# Side-chain chemistry of a minibinder against a bacterial N-acetyltransferase

The site on bacterial ribosomal-protein-alanine N-acetyltransferase posed a problem of mixed chemistry. Aromatic rings lay among acidic, basic and hydroxyl groups, so a binder had to cover nonpolar surface without stranding polar atoms. All structures were generated by a model, and all effects on binding were predicted from those structures rather than measured.

Target sequence: MDKKSFATIRKFKTEDINKILEIEEQAFPKTAYSKQTFLNYGTSLPDTFIVMETGDDIVGYIIFDRGGHIHSTAVKRTYRMKGFGRILFMHAVKCVGEKLWLEVRSKNSGAIAFYKKLGMKITGKIPNYYGKDDALIMEISHKYYH

Starting binder: NNEVEIIKVLFRVEDKKGKVKYKTLTIEKTERMLEPKVKLMIYAQQEYYRENGKKVEVVEIKR

Predicted structure:
């Protein structure tokens, strides 16, 4: 077992909320989801709101549904580029057993690069989804991992 | 200027014994929570109730 054996994946708990909000504000400083939005997800998607933790710290989260839509995901800055995002994504892929997908601003090059590193590829575009900006649709399929 | 557009969704939820409760989901529309995702969130809430053996109906959506 390497360093990944010291981080655990579990379902969101209401007690996580302040730490989740901290990560959210780091990742989305202008567009962070509110406490209420995360509590809504805790109620509606309790089995697929997944948190990764190490010790008393939260590494990151992923929120998805059984149809394969990723509603949101983020990794705490101090844990980025260490493979933890990939572990969260692979867990979600295994849970769904088929395609995961998300939408992202076409101009959000940082997020797009992050998702590409996780194995997602651009498969579509929705013009003006964000008003002045398009959304890209990105996908990853479980069947390509065997 | 600082107002967040609010959508309130009222569900009628009936358990296996036929007991009915009304539940509200309060959704804040933001640039990361646009109408297609709002619909997915409402759907996810209904599926959660259904997976837990409950009957669910959207009674009202207040915008």
């Amino acid at each position: 077992m390497d360093k990944k054996s010291f981080a655990t994946i579990r379902k969101f708990k209401t007690e996580d909320i302040n730490k989740i909000l901290e990560i959210e504000e780091q990742a989305f400083p202008k567009t962070a989801y509110s406490k209420q939005t995360f509590l809504n997800y805790g109620t509606s998607l309790p089995d697929t709101f997944i948190v990764m933790e190490t010790g008393d710290d939260i590494v990151g989260y992923i929120i998805f549904d059984r149809g394969g839509h990723i509603h949101s995901t983020a990794v705490k800055r101090t844990y980025r580029m260490k493979g933890f995002g990939r572990i969260l994504f692979m867990h979600a892929v295994k849970c769904v057993g088929e395609k995961l997908w998300l939408e992202v601003r076409s101009k959000n090059s940082g997020a797009i690069a992050f998702y590409k590193k996780l194995g997602m590829k651009i498969t579509g575009k929705i013009p003006n989804y964000y008003g002045k900006d398009d959304a890209l649709i990105m996908e990853i399929s479980h069947k390509y991992y065997h | 200027n600082n107002e967040v557009e609010i959508i309130k969704v009222l569900f009628r939820v009936e358990d296996k014994k036929g007991k009915v409760k009304y539940k509200t989901l309060t959704i804040e529309k933001t640039e990361r929570m646009l109408e297609p995702k709002v619909k997915l969130m409402i759907y996810a809430q209904q599926e959660y109730y259904r997976e837990n053996g409950k009957k669910v109906e959207v009674v009202e959506i207040k915008r």

The 63-residue binder met the target through its second strand, its first helix and the loop between them. Each variant was made from the best design so far, called the incumbent, and compared with it. Residues belong to the binder unless labelled as the target's.

## The loop and the helix face

The mutations M33->F, L40->E and A44->L were together predicted to make the binder far superior to the starting design. In the loop, F33 kept methionine's packing against target Y33 and Y41 and also reached target T37. On the helix, E40 exchanged leucine's packing against target H69 and W101 for hydrogen bonds to target H69 and H71, although it lay near the like-charged target D65. L44 touched target D65 as well as target L45. Fuller packing and new hydrogen bonds could each have contributed, and all three mutations were carried forward.

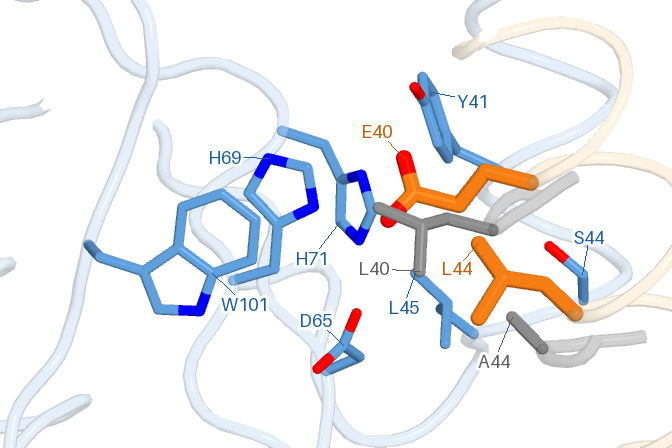
L40->E and A44->L near target L45, D65, H69 and H71, with old side chains gray, new ones orange and target residues blue. Throughout, dashed lines are the polar contacts of just the one model drawn; the description keeps to bonds found in a majority of the models.

For R32->Y, L34->F and P36->L, the predicted outcome was a large loss of affinity. In the incumbent's loop, R32 formed a salt bridge with target E24, hydrogen-bonded to the backbone of target T31 and lay against target F28, T31 and Y33. L34 and P36 rested on target Y130 and Y129, respectively. The variant could not be placed reliably, so its contacts were unknown.

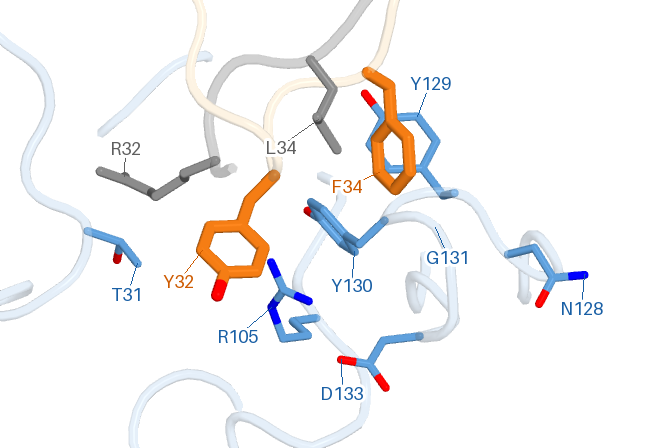
R32->Y and L34->F, overlaid on the incumbent's pose, near target T31, R105, Y129 and Y130.

With R32->I, E40->N and Y48->Q, the binder was computed to bind far more weakly than the incumbent. No dependable complex emerged. The mutations removed the arginine's charge, the carboxylate facing the target histidines and a helix ring that had covered target S44 and P46.

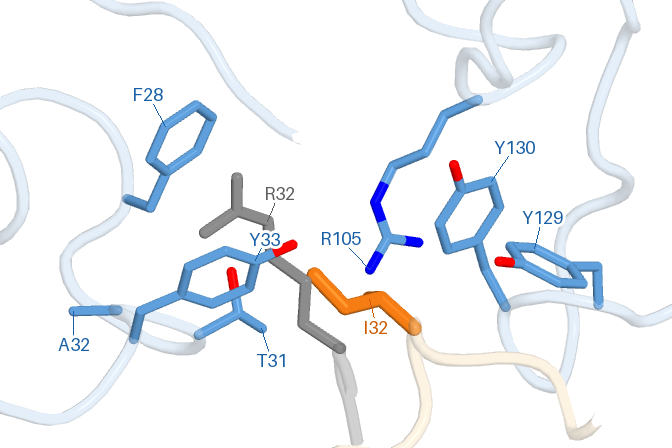
R32->I beside target F28, T31 and Y33.

The variant combining F33->D, L44->F and E51->D behaved in the model as a severely compromised binder, with no settled orientation. E51, on the helix, had held no steady contact. Putting a carboxylate where F33 had lain between target tyrosines was plausibly costly, but its effect could not be separated from the others.

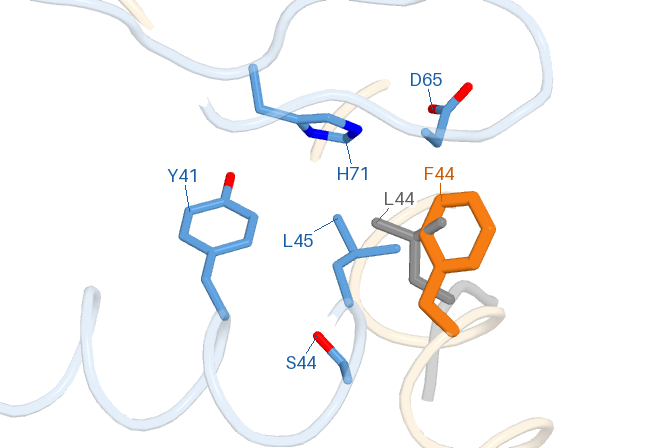
L44->F among target Y41, L45, D65 and H71.

Assessed for binding, the E51->W variant was predicted to hold the target about as strongly as the incumbent. Tryptophan reached target R66, while R32 lost its hydrogen bond to the backbone of target T31. The added contact brought no evident net benefit.

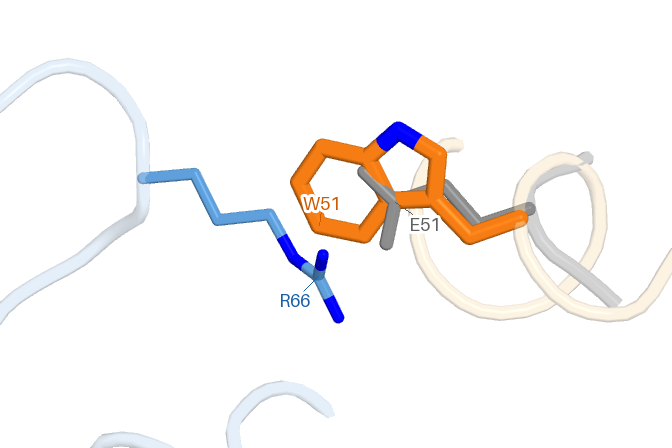
E51->W and target R66.

E51->T likewise left predicted binding on par with the incumbent. Neither glutamate nor threonine engaged the target steadily, suggesting that this position contributed little. E51 was retained.

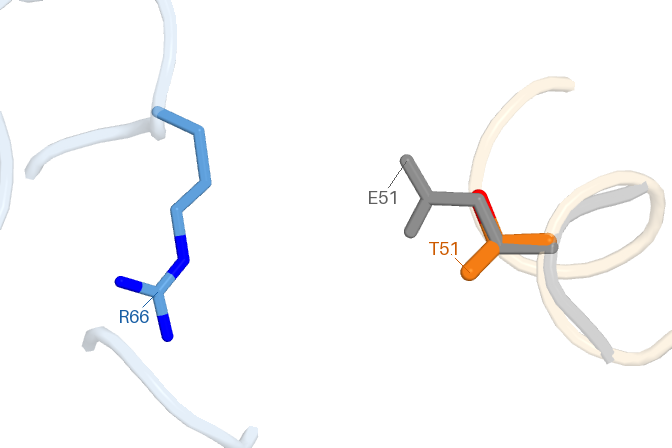
E51->T and target R66.

For E31->P, F33->L and M41->F, the prediction was a steep fall in affinity. Proline removed the loop's salt bridge to target R105, and L33 kept target T37 but lost target Y33 and Y41. On the helix, F41 added target T37 to methionine's contacts with target N40 and Y41. Elsewhere, R32 lost its bond to the backbone of target T31, and K37 its salt bridge to target E103.

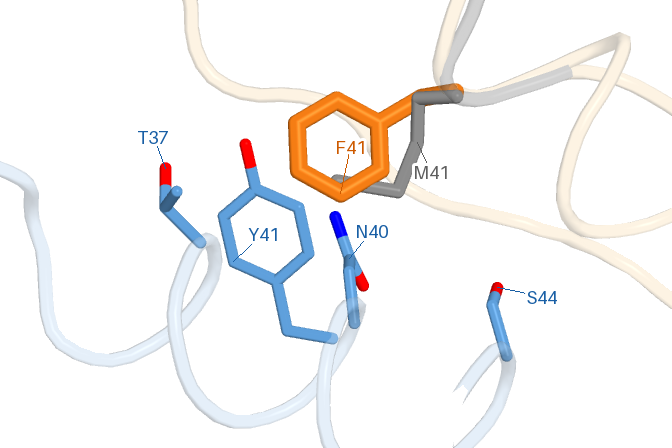
M41->F beside target T37, N40 and Y41.

The binder carrying E31->K, R32->K and F33->Q was expected to bind much more weakly than the incumbent. K31 and Q33 found no steady partners, giving up the bridge to target R105 and the aromatic packing. K32 paired with target E25 instead of E24 and shifted toward target P29 and K30, suggesting that the loop had left its seat.

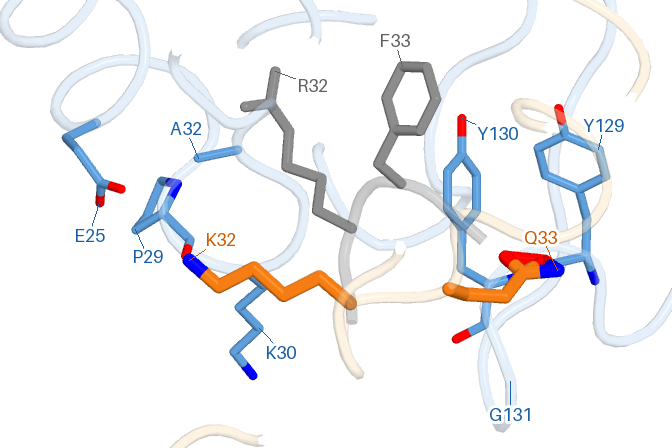
R32->K and F33->Q near target E25, P29 and K30, with the incumbent overlaid on the variant's pose.

Variant K37->A was modelled as roughly equivalent to the incumbent and was not adopted. Shortening this helix residue removed the salt bridge to target E103 and left only a glancing contact with target Y129. Meanwhile, R32 gained a hydrogen bond to target S72, and L34 reached target Y129. Either these gains compensated or the bridge was worth little.

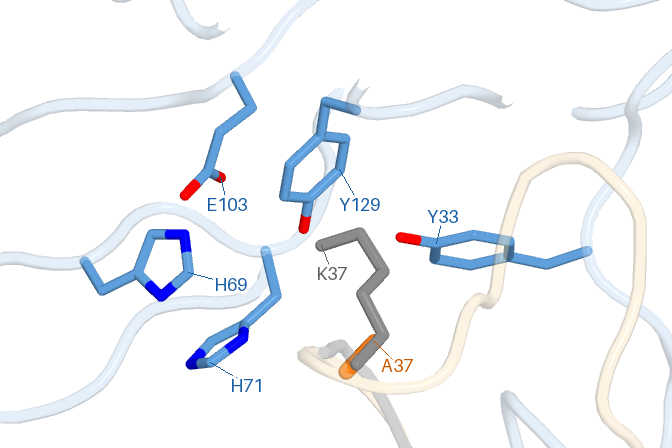
K37->A near target Y33, E103 and Y129.

When R32->K, L44->F and E51->I were assessed together, predicted binding was far weaker than the incumbent's. K32 preserved the bridge to target E24 but lost target F28 and the bond to the backbone of target T31. F44 reached target H71, while E40 lost its hold on that histidine, and I51 found no steady partner. Lysine may have been a poor substitute for arginine's flat guanidinium group, or F44 may have crowded E40.

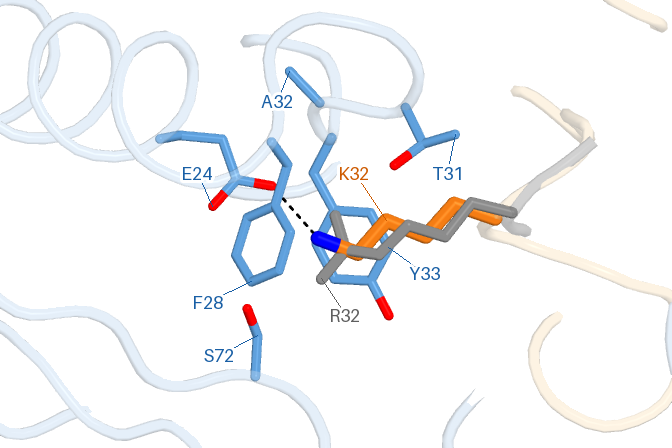
R32->K among target E24, F28, T31 and Y33.

E40->N alone gave a binder presumably on par with the incumbent, according to the model, and E40 stayed. Asparagine only grazed target H69 and H71, but it also removed the like charge beside target D65. These effects may have cancelled, and the result made E40->N a less likely cause of the earlier loss alongside R32->I and Y48->Q.

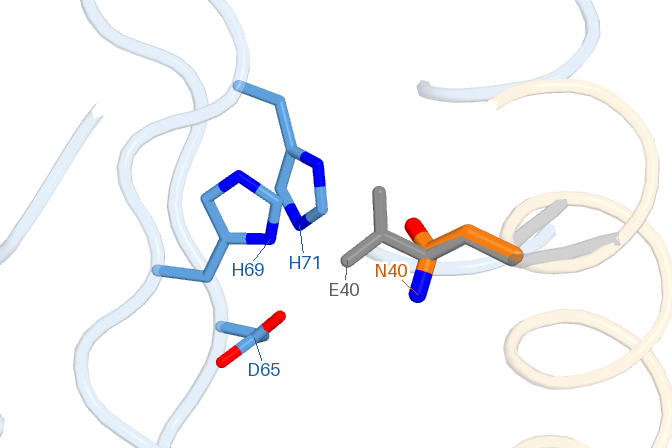
E40->N beside target D65, H69 and H71.

For R32->V alone, the predicted outcome was a large loss of affinity, and no reliable pose was found. A short, neutral valine could supply neither the salt bridge to target E24 nor a side-chain hydrogen bond. This variant isolated the importance of R32, whose replacement might also account for the earlier losses that involved it.

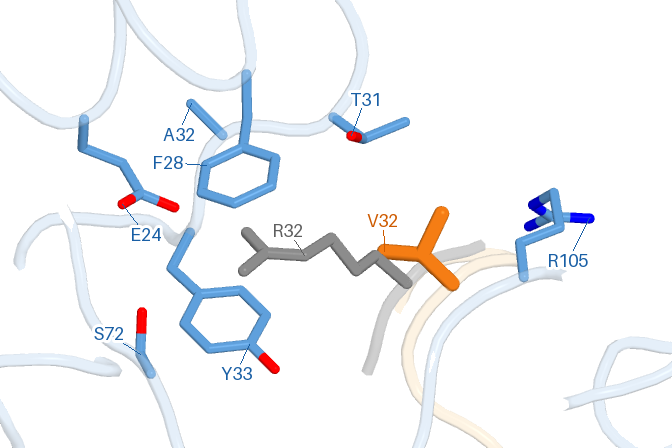
R32->V, overlaid on the incumbent's pose, near target E24, F28, Y33 and S72.

## Around the target's N40 to S44 patch

With Q45->F, the binder was computed to bind more strongly than the incumbent. The helix glutamine had only brushed target T43 and S44, whereas phenylalanine lay against both and against target N40. R32 also gained a hydrogen bond to target S72. Better coverage of the target helix probably explained the gain, and this variant became the incumbent.

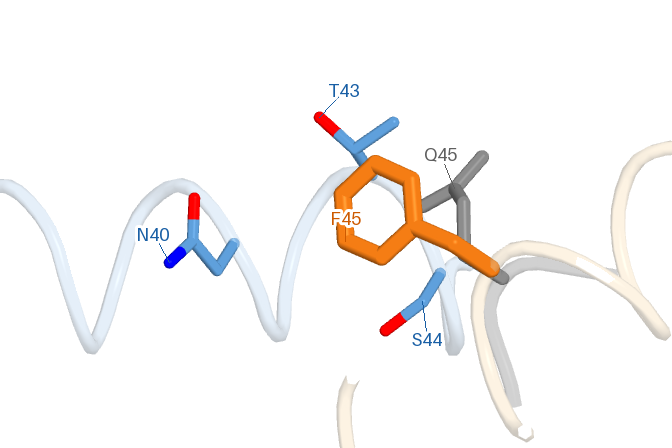
Q45->F beside target N40, T43 and S44.

The variant with L34->P, F45->R and K54->F behaved as an improved binder in the prediction. R45 kept contact with target T43 and hydrogen-bonded to target S44, a reasonable match for a hydroxyl-rich patch. P34 rested on target Y129 instead of Y130 and may have stiffened the loop, where the R32 backbone now bonded to target Y33. Position 54, in another loop, made no steady contact before or after. No mutation could be credited alone, and all three were carried forward.

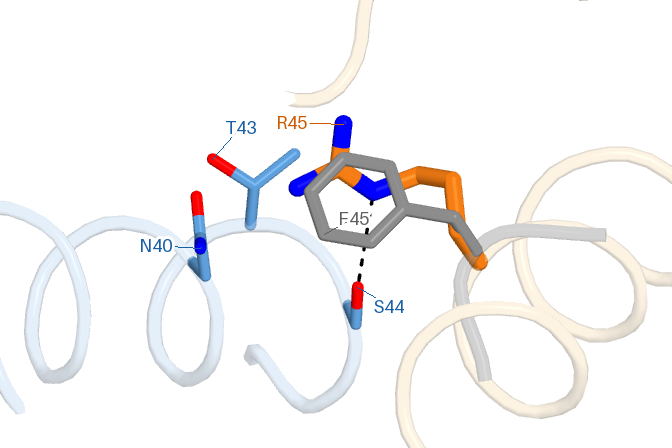
F45->R beside target N40, T43 and S44.

On assessment, the L25->M variant was expected to bind about as strongly as the new incumbent. Both side chains reached from the strand to target N40, apparently doing the same job. Additional contacts through T26 and K37 yielded no clear advantage, and L25 remained.

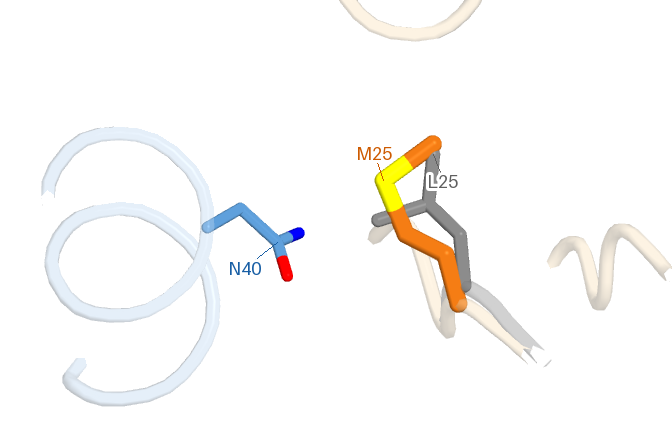
L25->M and target N40.

## The strand, the loop and the adjoining helix

Together, E28->P, K37->S and E40->Q were predicted to make the binder far inferior to the incumbent, with no trustworthy placement. E28 had hydrogen-bonded to target S34, K37 had made only light contacts, and E40 had engaged the target histidines. Since positions 37 and 40 had each tolerated another substitution, suspicion fell on proline, which can distort a strand, although a combined effect remained possible.

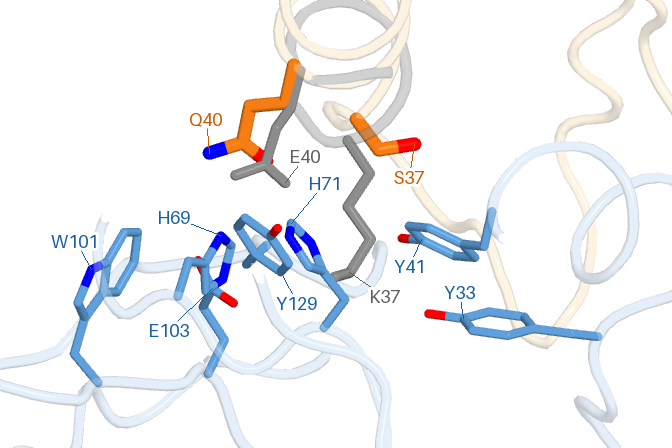
E40->Q and K37->S, overlaid on the incumbent's pose, near target Y33, H69, H71 and E103.

For E28->S, R32->L and L44->W, the computed outcome was a large drop in affinity, and the bound arrangement was uncertain. Losing the arginine's polar network may have sufficed, as with valine. The shorter side chain near target S34 and the bulkier one near target L45 could not be judged separately.

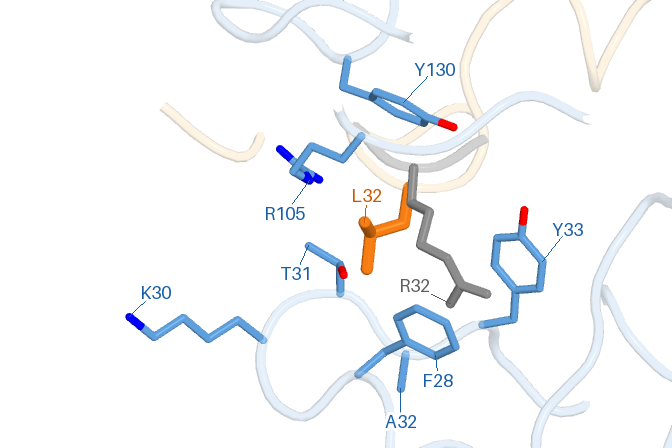
R32->L, overlaid on the incumbent's pose, near target F28, T31 and Y33.

Evaluated alone, E31->P was predicted to leave binding about as strong as the incumbent's and was not kept. Proline merely skimmed target Y129 and Y130. It gave up the salt bridge to target R105 but also removed a like charge near target D133, perhaps an even trade.

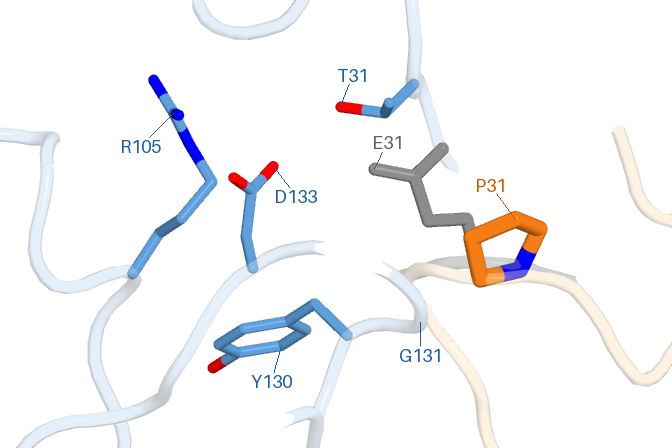
E31->P near target R105, Y130 and D133.

The variant combining L25->M, F33->L and P36->K was modelled as roughly equivalent to the incumbent, which stayed in place. M25 still met target N40, K36 still met target Y129, and L33 held target Y33 and T37 while losing target Y41. With F33->L and E31->P each tolerated, M41->F became the likeliest cause of their earlier joint loss, though the incumbent had changed since then.

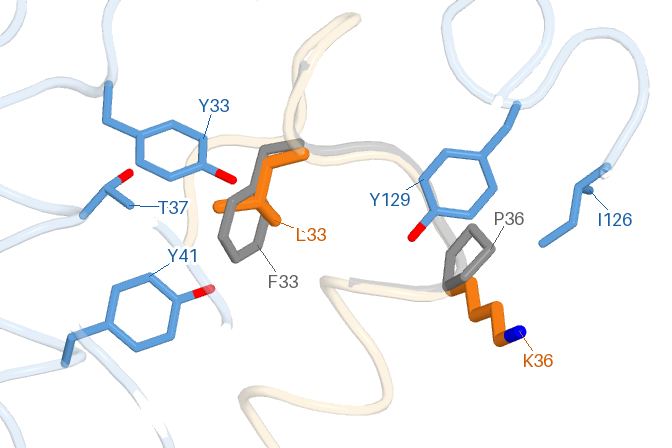
F33->L and P36->K near target Y33, T37, Y41 and Y129.

## The interface as a whole

The best design carried M33->F, L34->P, L40->E, A44->L, Q45->R and K54->F. It had a confidently modelled interface and was predicted to bind far better than the start.

Final binder: NNEVEIIKVLFRVEDKKGKVKYKTLTIEKTERFPEPKVKEMIYLRQEYYRENGFKVEVVEIKR

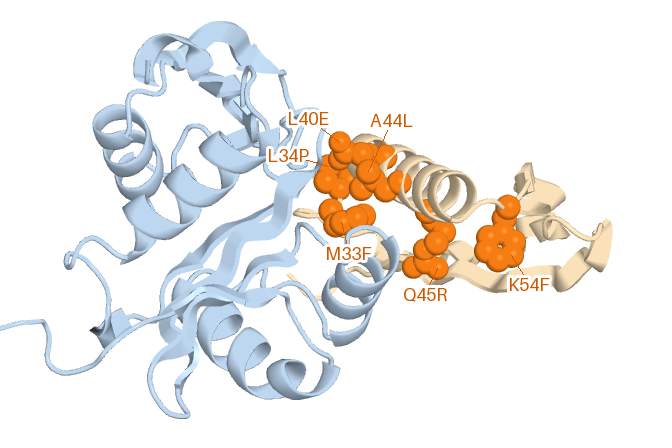
The final complex, with the target pale blue, the binder pale orange and side chains that differ from the start as orange spheres.

Above all, the predictions favored arginine at position 32, where it paired with target E24, lay against target F28 and Y33, and hydrogen-bonded to target T31 and S72. They also favored a hydrophobic residue at 33, either phenylalanine or leucine, and a side chain at 45 able to engage target T43 and S44, as phenylalanine and arginine did. P34 and P36 covered target Y129, while M41, L44 and Y48 lined the target from N40 to P46, although their individual contributions were not isolated.

Positions 25, 31, 36, 37, 40 and 51 each accepted at least one substitution, so not every salt bridge or hydrogen bond needed preserving. The predictions argued against replacing R32, since every variant that did so fared far worse, including those with lysine. More tentatively, because the evidence came from combined mutations, they disfavored polar residues at 33, proline in the strand at 28, and aromatic bulk at 41 or 44.